The target is hydroxysteroid dehydrogenase-like protein 2 from Bacteroidota, possibly a single domain of it.

Target sequence: MNVREFLMDLPSKISPEAIEGKESLFHFLISGEEGGNFTARIKDGKAEVIEGLEDEPKCVIKTSDSVFSKILSGKQNPQMAVFTGKLKISNLSEMMKFAKVLGLM

Starting minibinder sequence: SEKEILDALVKKILGIVKDLAKADKEMKADYEEAYENLKKVYKKLKPKELDELRVYLAIAENIREGYLRRVNN

Predicted starting complex, target first:
Amino acid sequence: MNVREFLMDLPSKISPEAIEGKESLFHFLISGEEGGNFTARIKDGKAEVIEGLEDEPKCVIKTSDSVFSKILSGKQNPQMAVFTGKLKISNLSEMMKFAKVLGLM
Amino acid sequence: SEKEILDALVKKILGIVKDLAKADKEMKADYEEAYENLKKVYKKLKPKELDELRVYLAIAENIREGYLRRVNN
Repeated sequence: MNVREFLMDLPSKISPEAIEGKESLFHFLISGEEGGNFTARIKDGKAEVIEGLEDEPKCVIKTSDSVFSKILSGKQNPQMAVFTGKLKISNLSEMMKFAKVLGLM
Repeated sequence: SEKEILDALVKKILGIVKDLAKADKEMKADYEEAYENLKKVYKKLKPKELDELRVYLAIAENIREGYLRRVNN
């Protein structure tokens, strides 16, 4: 599954119960030919993902298309990717609240 | 002081990663890469990032626990 497909389909996979009462905003800056820039918004029991960078993020997630794809397929431990610098997260505390929902557990 | 707390957390995080590099031969290269990257992160940290270091410590402890479960099972 490529990065765009995963992120754009993410709202359809998130149960409202998993994000009930939670509010956040993420920017994904994914380098590489199969990457892109995305905004994920969580509010009022709903998740939305758009292409492009909008609003003020609580957390910026920066990585390559290859690293992100490996994380999603289970071939790269995301915690080790953070430790080695392959996955850069501006607000780890915020990301950890949503890690499973975002596919970055 | 906040500086002393910050230094103690970094020392503990780096210590866990260094111990994993010695114990987990299969993942040694990855832990060595993590160690070097985390040293760079420490040099750039500001006093306001103490809460982020606590998250880094929790992650390091979780990785160590995962390793211990694998070798004890």

All structures and outcomes here are computed predictions, and none has been checked by experiment.

Problem: The binder's Ile59, on helix 3, rests against the target's Gln79, Phe83 and Leu92. What happens with leucine in place of Ile59?

Solution: The variant ranks lower than the start, so isoleucine stays. Leucine trades the target's Leu92 for Met96 and Met105, and the binder's Val17 loses touch with the target's Phe83. The two side chains are equal in size, so their different branching probably disturbs the fit.

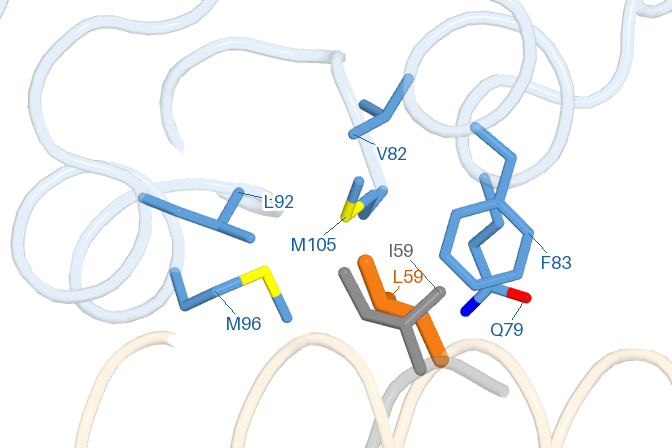
Leucine (orange) in place of Ile59 (gray), with target residues including Gln79, Phe83, Leu92 and Met96 in blue. Dashes in these pictures mark polar contacts in a single prediction; the description keeps to bonds found in a majority of the models.

Problem: On binder helix 2, Glu33 touches the target's Thr84 and forms a salt bridge with its Lys86. How does serine in place of Glu33 fare?

Solution: Predicted binding is about the same, and glutamate is kept. Serine loses the bridge and only grazes Thr84, suggesting that these contacts contribute little.

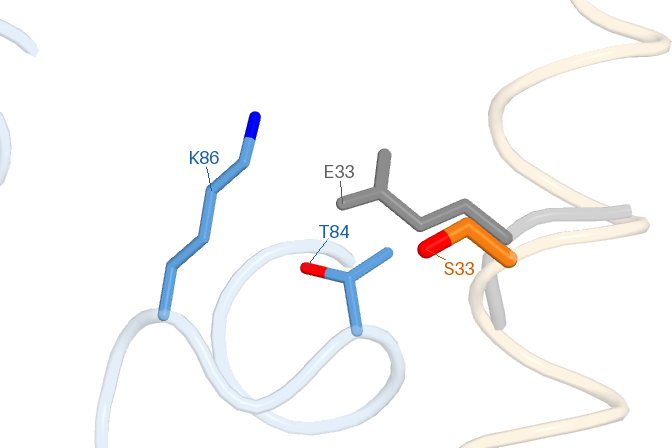
Serine in place of Glu33, beside the target's Thr84 and Lys86.

Problem: Val55, on binder helix 3, lies against the target's Leu92 and Ser93. What does alanine in place of Val55 do?

Solution: The substitution is predicted to improve binding, and this becomes the best design so far. Alanine keeps both neighbours, while the binder's Ile59 now reaches the target's Met96 and the binder's Asn62 settles against the target's Gln79. A smaller side chain may let the helix sit closer.

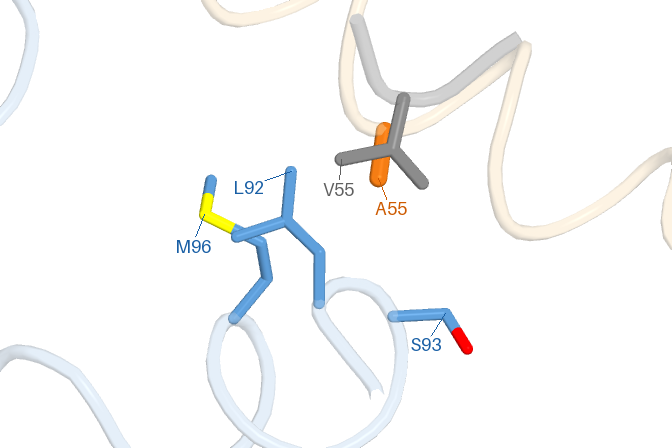
Alanine in place of Val55, with the target's Leu92, Ser93 and Met96.

Problem: The binder's Asn72, near the end of helix 3, has no lasting contact with the target. With Ala55 carried forward, what comes of phenylalanine in place of Asn72?

Solution: The ranking hardly moves, and asparagine stays. The ring finds no steady partner either, presumably because it is too far from the target.

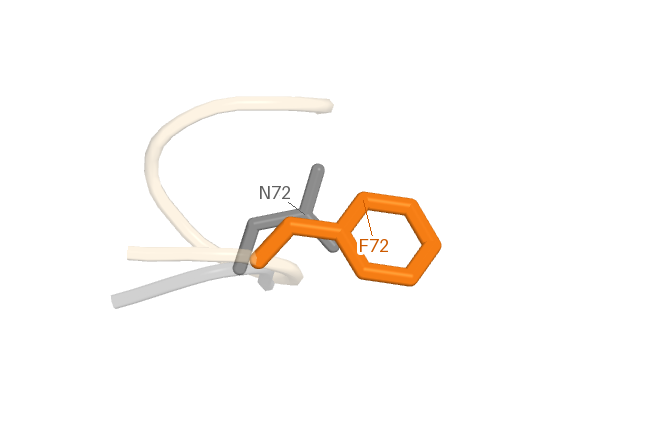
Phenylalanine in place of Asn72, with no target residue near enough to draw.

Problem: Asn37, on binder helix 2, hydrogen bonds to the backbone of the target's Phe83 and leans on that residue and Thr84. What is the effect of isoleucine in place of Asn37?

Solution: Predicted binding is far weaker, and the substitution is dropped. The binder can no longer be placed on the target with confidence. Isoleucine cannot hydrogen bond through its side chain, which likely leaves the target's backbone without a polar partner.

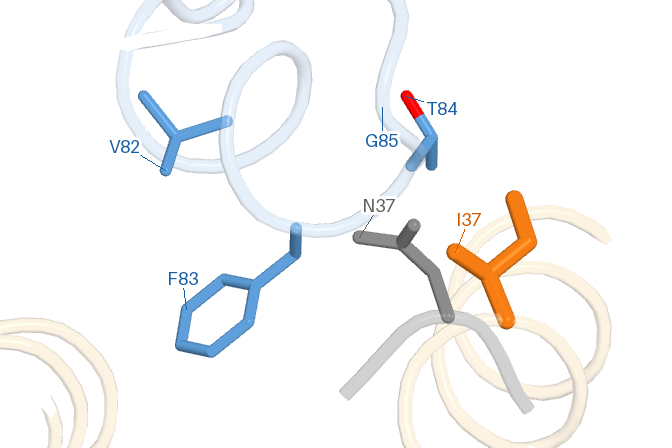
Isoleucine in place of Asn37, with the target's Val82, Phe83, Thr84 and Gly85.

Problem: The binder's Tyr56, on helix 3, contacts the target's Phe83 and Leu92. Where does isoleucine in place of Tyr56 rank?

Solution: It ranks far lower than the best design so far, so tyrosine remains. Isoleucine keeps Phe83 but loses Leu92, and the binder's Asn37 and Asn62 stop nestling against the target's Phe83 and Gln79, respectively. A side chain that branches close to the backbone may fit awkwardly here and shift the wider interface.

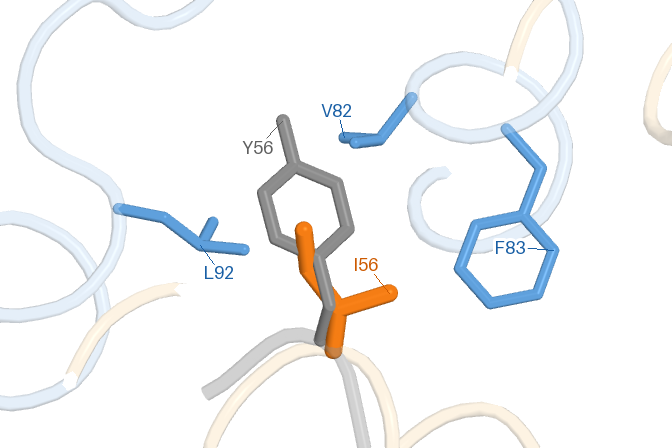
Isoleucine in place of Tyr56, near the target's Val82, Phe83 and Leu92.

Problem: The binder's Ala55 sits against the target's Leu92 and Ser93. What follows from glutamate in place of Ala55?

Solution: This variant underperforms in silico, and alanine is retained. Glutamate keeps those neighbours and adds the target's Met96, but the packing that the binder's Ile59 and Asn62 gained with alanine disappears. Like valine, it may take up room that the helix needs to approach the target.

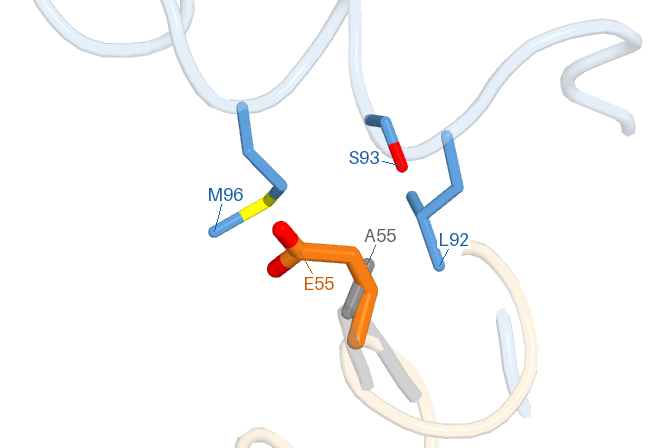
Glutamate in place of Ala55, with the target's Leu92, Ser93 and Met96.

Problem: This round returns to the binder's Glu33, which touches the target's Thr84 and pairs with its Lys86. What about leucine in place of Glu33?

Solution: The two designs are about level by the score, so glutamate stays. Leucine lies against Thr84 with no salt bridge, again implying that the charge is dispensable.

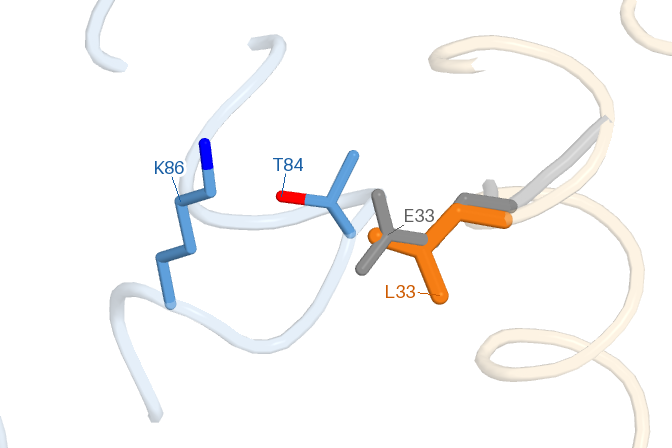
Leucine in place of Glu33, beside the target's Thr84 and Lys86.

Problem: Ala34, on binder helix 2, touches the target's Phe83. How does the design respond to phenylalanine in place of Ala34?

Solution: It is far inferior by the score, and alanine is kept. The prediction yields no reliable arrangement of the complex. The likely cause is crowding, with a whole ring forced into space that suits a methyl group.

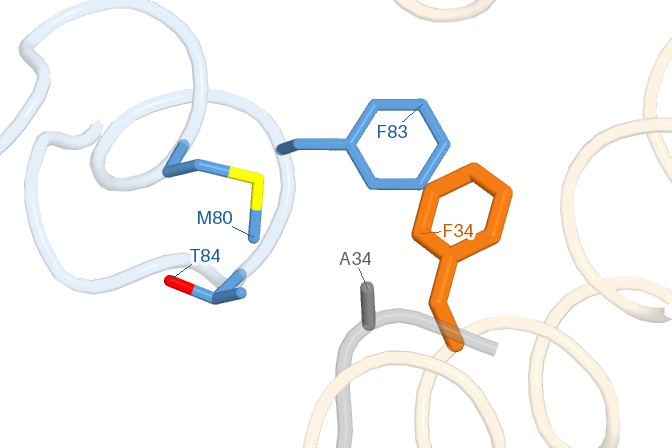
Phenylalanine in place of Ala34, with the target's Met80, Phe83 and Thr84.

Problem: The binder's Tyr56 still lies against the target's Phe83 and Leu92. What does glutamine in place of Tyr56 bring?

Solution: It is predicted to impair binding severely and is discarded. Glutamine keeps Leu92 but loses Phe83. The binder's Asp51 gains a backbone hydrogen bond to the target's Ser93, but its Glu33 loses the salt bridge, and its Asn37 and Ala55 no longer rest on the target's Phe83 and Ser93, respectively. A polar amide is probably costly to bury against this hydrophobic patch.

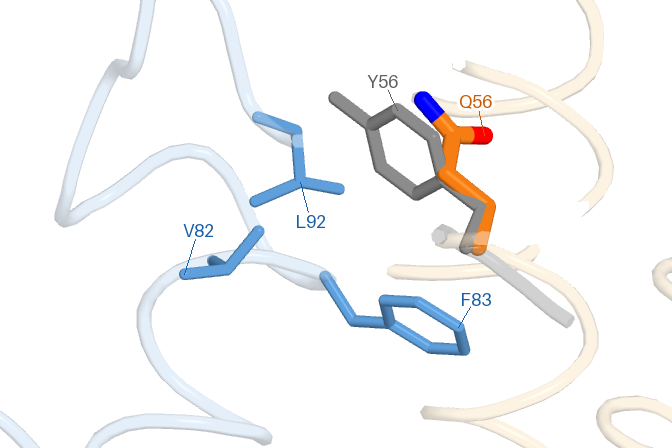
Glutamine in place of Tyr56, near the target's Val82, Phe83 and Leu92.

Problem: The binder's Glu33 reaches the target's Thr84 and Lys86. What happens with aspartate in place of Glu33, the same charge on a shorter side chain?

Solution: Predicted binding is essentially unchanged, and glutamate remains. Aspartate makes no bridge and merely brushes Thr84. Together with serine and leucine, it points to a tolerant position.

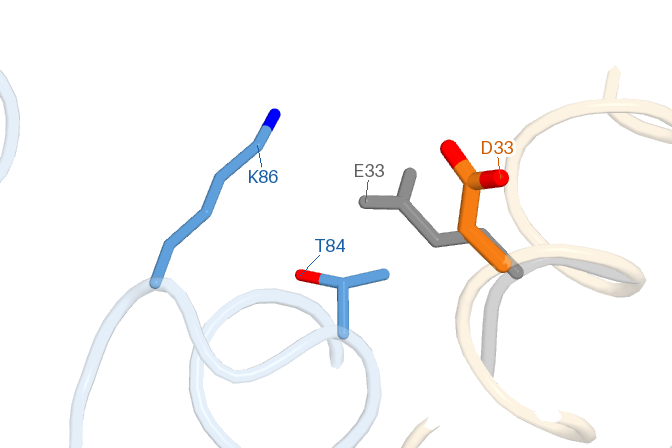
Aspartate in place of Glu33, beside the target's Thr84 and Lys86.

Problem: The binder's Ala34 meets the target's Phe83. How does a flexible methionine in place of Ala34 compare?

Solution: It underperforms by a wide margin in silico, so alanine stays. As with phenylalanine, no dependable placement of the binder emerges. Flexibility apparently cannot make up for the added bulk.

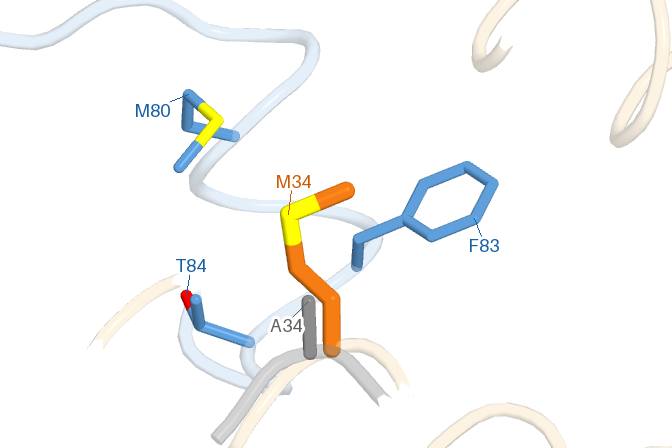
Methionine in place of Ala34, with the target's Met80, Phe83 and Thr84.

Problem: Asp51, on binder helix 3, only skims the target's Ser93. What is the result of asparagine in place of Asp51?

Solution: The variant ranks about equally and is not adopted. Asparagine makes the same faint contact, so the negative charge seems to matter little here.

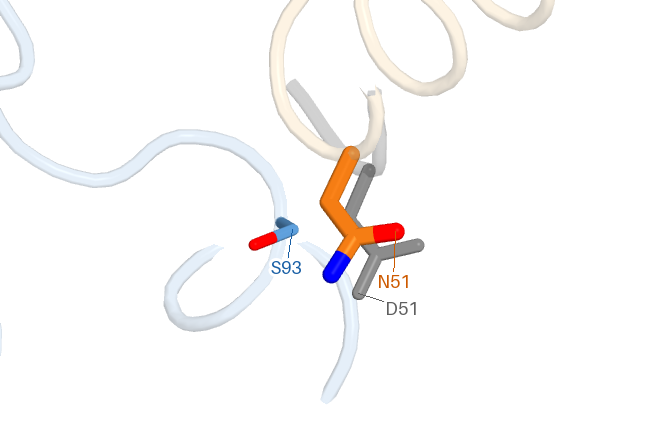
Asparagine in place of Asp51, next to the target's Ser93.

Problem: This round revisits the binder's Tyr56 and its contacts with the target's Phe83 and Leu92. How does alanine in place of Tyr56 fare?

Solution: Predicted binding holds roughly steady, and tyrosine is kept. Alanine scarcely reaches either partner, and the binder's Asn37 loses its packing against the target's Phe83. The ring therefore looks dispensable. Isoleucine and glutamine probably suffer from what they introduce, an unsuitable shape or polarity, more than from what they remove.

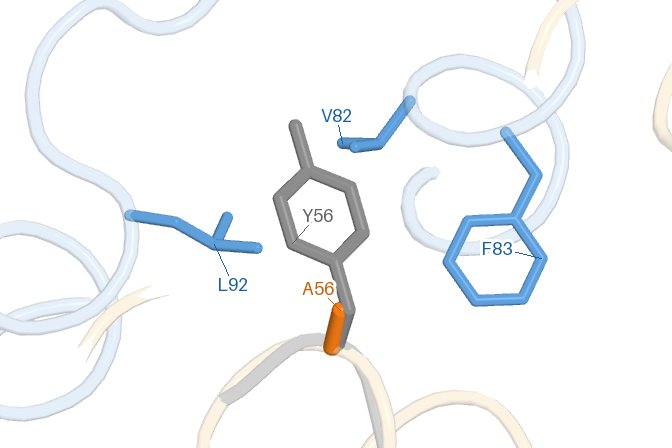
Alanine in place of Tyr56, near the target's Val82, Phe83 and Leu92.

Problem: Tyr42, on binder helix 2, makes no persistent contact with the target. What does phenylalanine in place of Tyr42 do?

Solution: The variant outperforms the best design so far in silico and replaces it. Phenylalanine also has no steady target contact, and the binder's Asn62 loses its packing against the target's Gln79, though their hydrogen bond remains. The contacts do not explain the gain. Removing the hydroxyl might suit the binder's own fold.

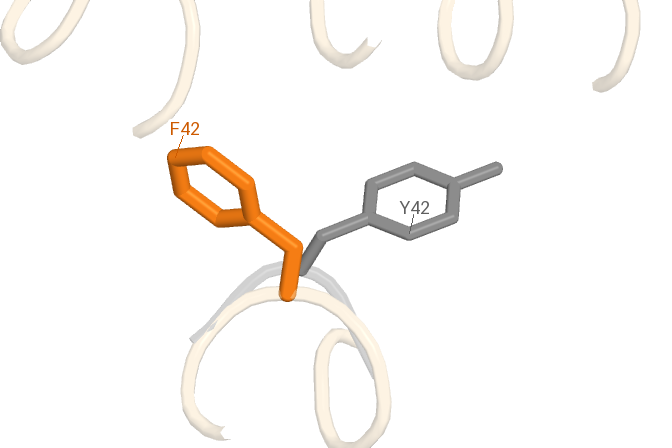
Phenylalanine in place of Tyr42, with no target residue close enough to show.

Problem: The binder now carries Phe42 and Ala55, and its Val17, on helix 1, touches the target's Phe83. What comes of isoleucine in place of Val17?

Solution: Neither design is clearly superior by the score, and valine stays. Isoleucine makes the same contact, so its extra carbon seems to fit without adding anything useful.

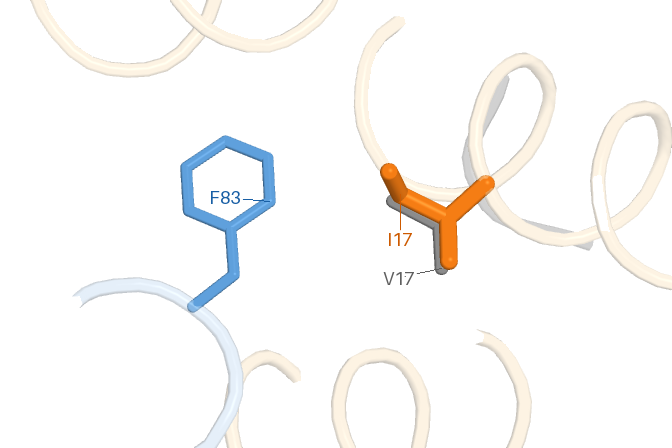
Isoleucine in place of Val17, beside the target's Phe83.

Problem: In the best design so far, the binder's Ile59 contacts the target's Gln79, Phe83, Leu92, Met96 and Met105. Where does alanine in place of Ile59 rank?

Solution: It ranks about the same, and isoleucine is retained. Alanine keeps only Gln79 and Phe83, while the binder's Tyr56 picks up the target's Val82, which may compensate. Given leucine's lower rank in the starting design, an ill-fitting shape seems to cost more here than a small size.

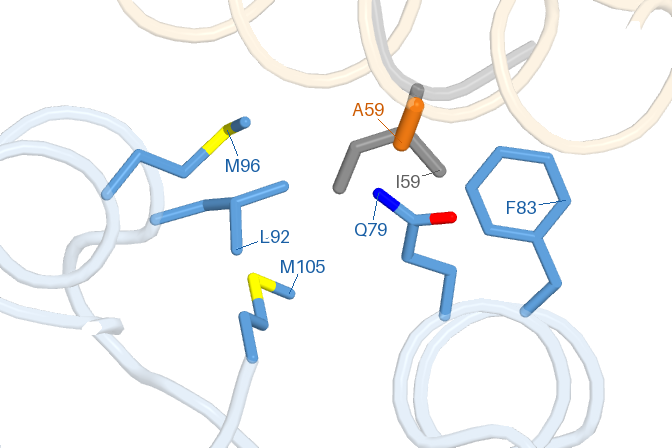
Alanine in place of Ile59, with the target's Gln79, Phe83, Leu92, Met96 and Met105.

Problem: The binder's Asn37 lies against the target's Phe83 and Thr84 and hydrogen bonds to the backbone of the former. What happens with leucine in place of Asn37?

Solution: Predicted binding is weaker, so asparagine stays. Leucine touches only Thr84, and the binder's Glu33 loses its bridge to the target's Lys86. Leucine resembles asparagine in shape, which may be why it costs less than isoleucine, but neither can supply the hydrogen bond.

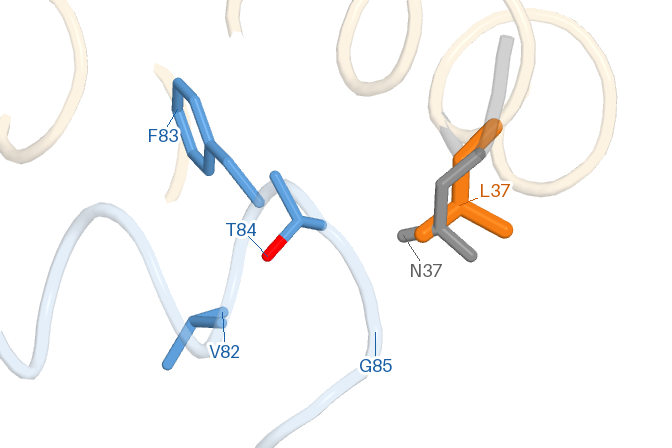
Leucine in place of Asn37, with the target's Val82, Phe83, Thr84 and Gly85.

The best design overall has alanine in place of Val55 and phenylalanine in place of Tyr42. It ranks far higher than the start, and its interface is predicted with confidence.

Final sequence: SEKEILDALVKKILGIVKDLAKADKEMKADYEEAYENLKKVFKKLKPKELDELRAYLAIAENIREGYLRRVNN

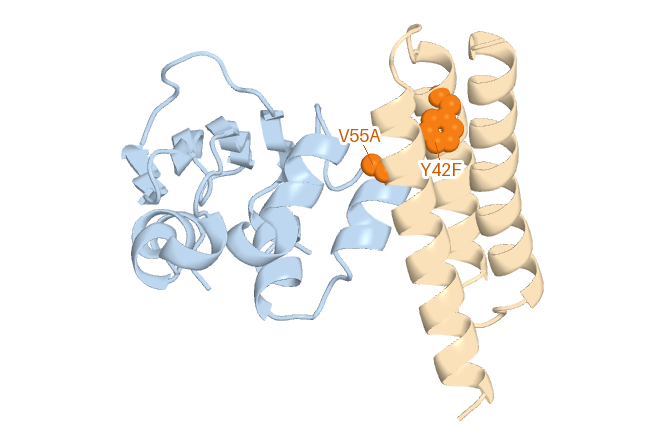
The final complex, with the target in pale blue, the binder in pale orange and the side chains that differ from the start as orange spheres.

The predictions favor a binder that surrounds the target's Phe83 with mostly hydrophobic side chains, here Val17, Ala34, Leu38, Tyr56, Ile59, Ala60 and Ile63. The binder's Tyr31 and Ile63 cover the target's Met80, and helix 3 extends over the target's Leu92. Hydrogen bonds border this patch: the binder's Asn37 reaches the backbone of the target's Phe83, its Glu52 the target's Leu92 and Ser93, and its Asn62 the target's Gln79. Of these polar residues only Asn37 is varied, and both hydrophobic replacements rank lower.

Fit appears to matter more than bulk. The predictions favor alanine at binder position 34, where large side chains are heavily penalized, and at 55, where it outranks valine and glutamate. Binder position 56 accepts tyrosine or alanine but strongly disfavors isoleucine and glutamine, while 59 accepts isoleucine or alanine and disfavors leucine. Away from the interface, phenylalanine is preferred to tyrosine at 42. Binder positions 17, 33, 51 and 72 are indifferent to the substitutions tried, and the salt bridge to the target's Lys86 looks optional. Above all, the predictions favor enclosing the target's Phe83 without crowding it, while keeping a hydrogen bond to its backbone.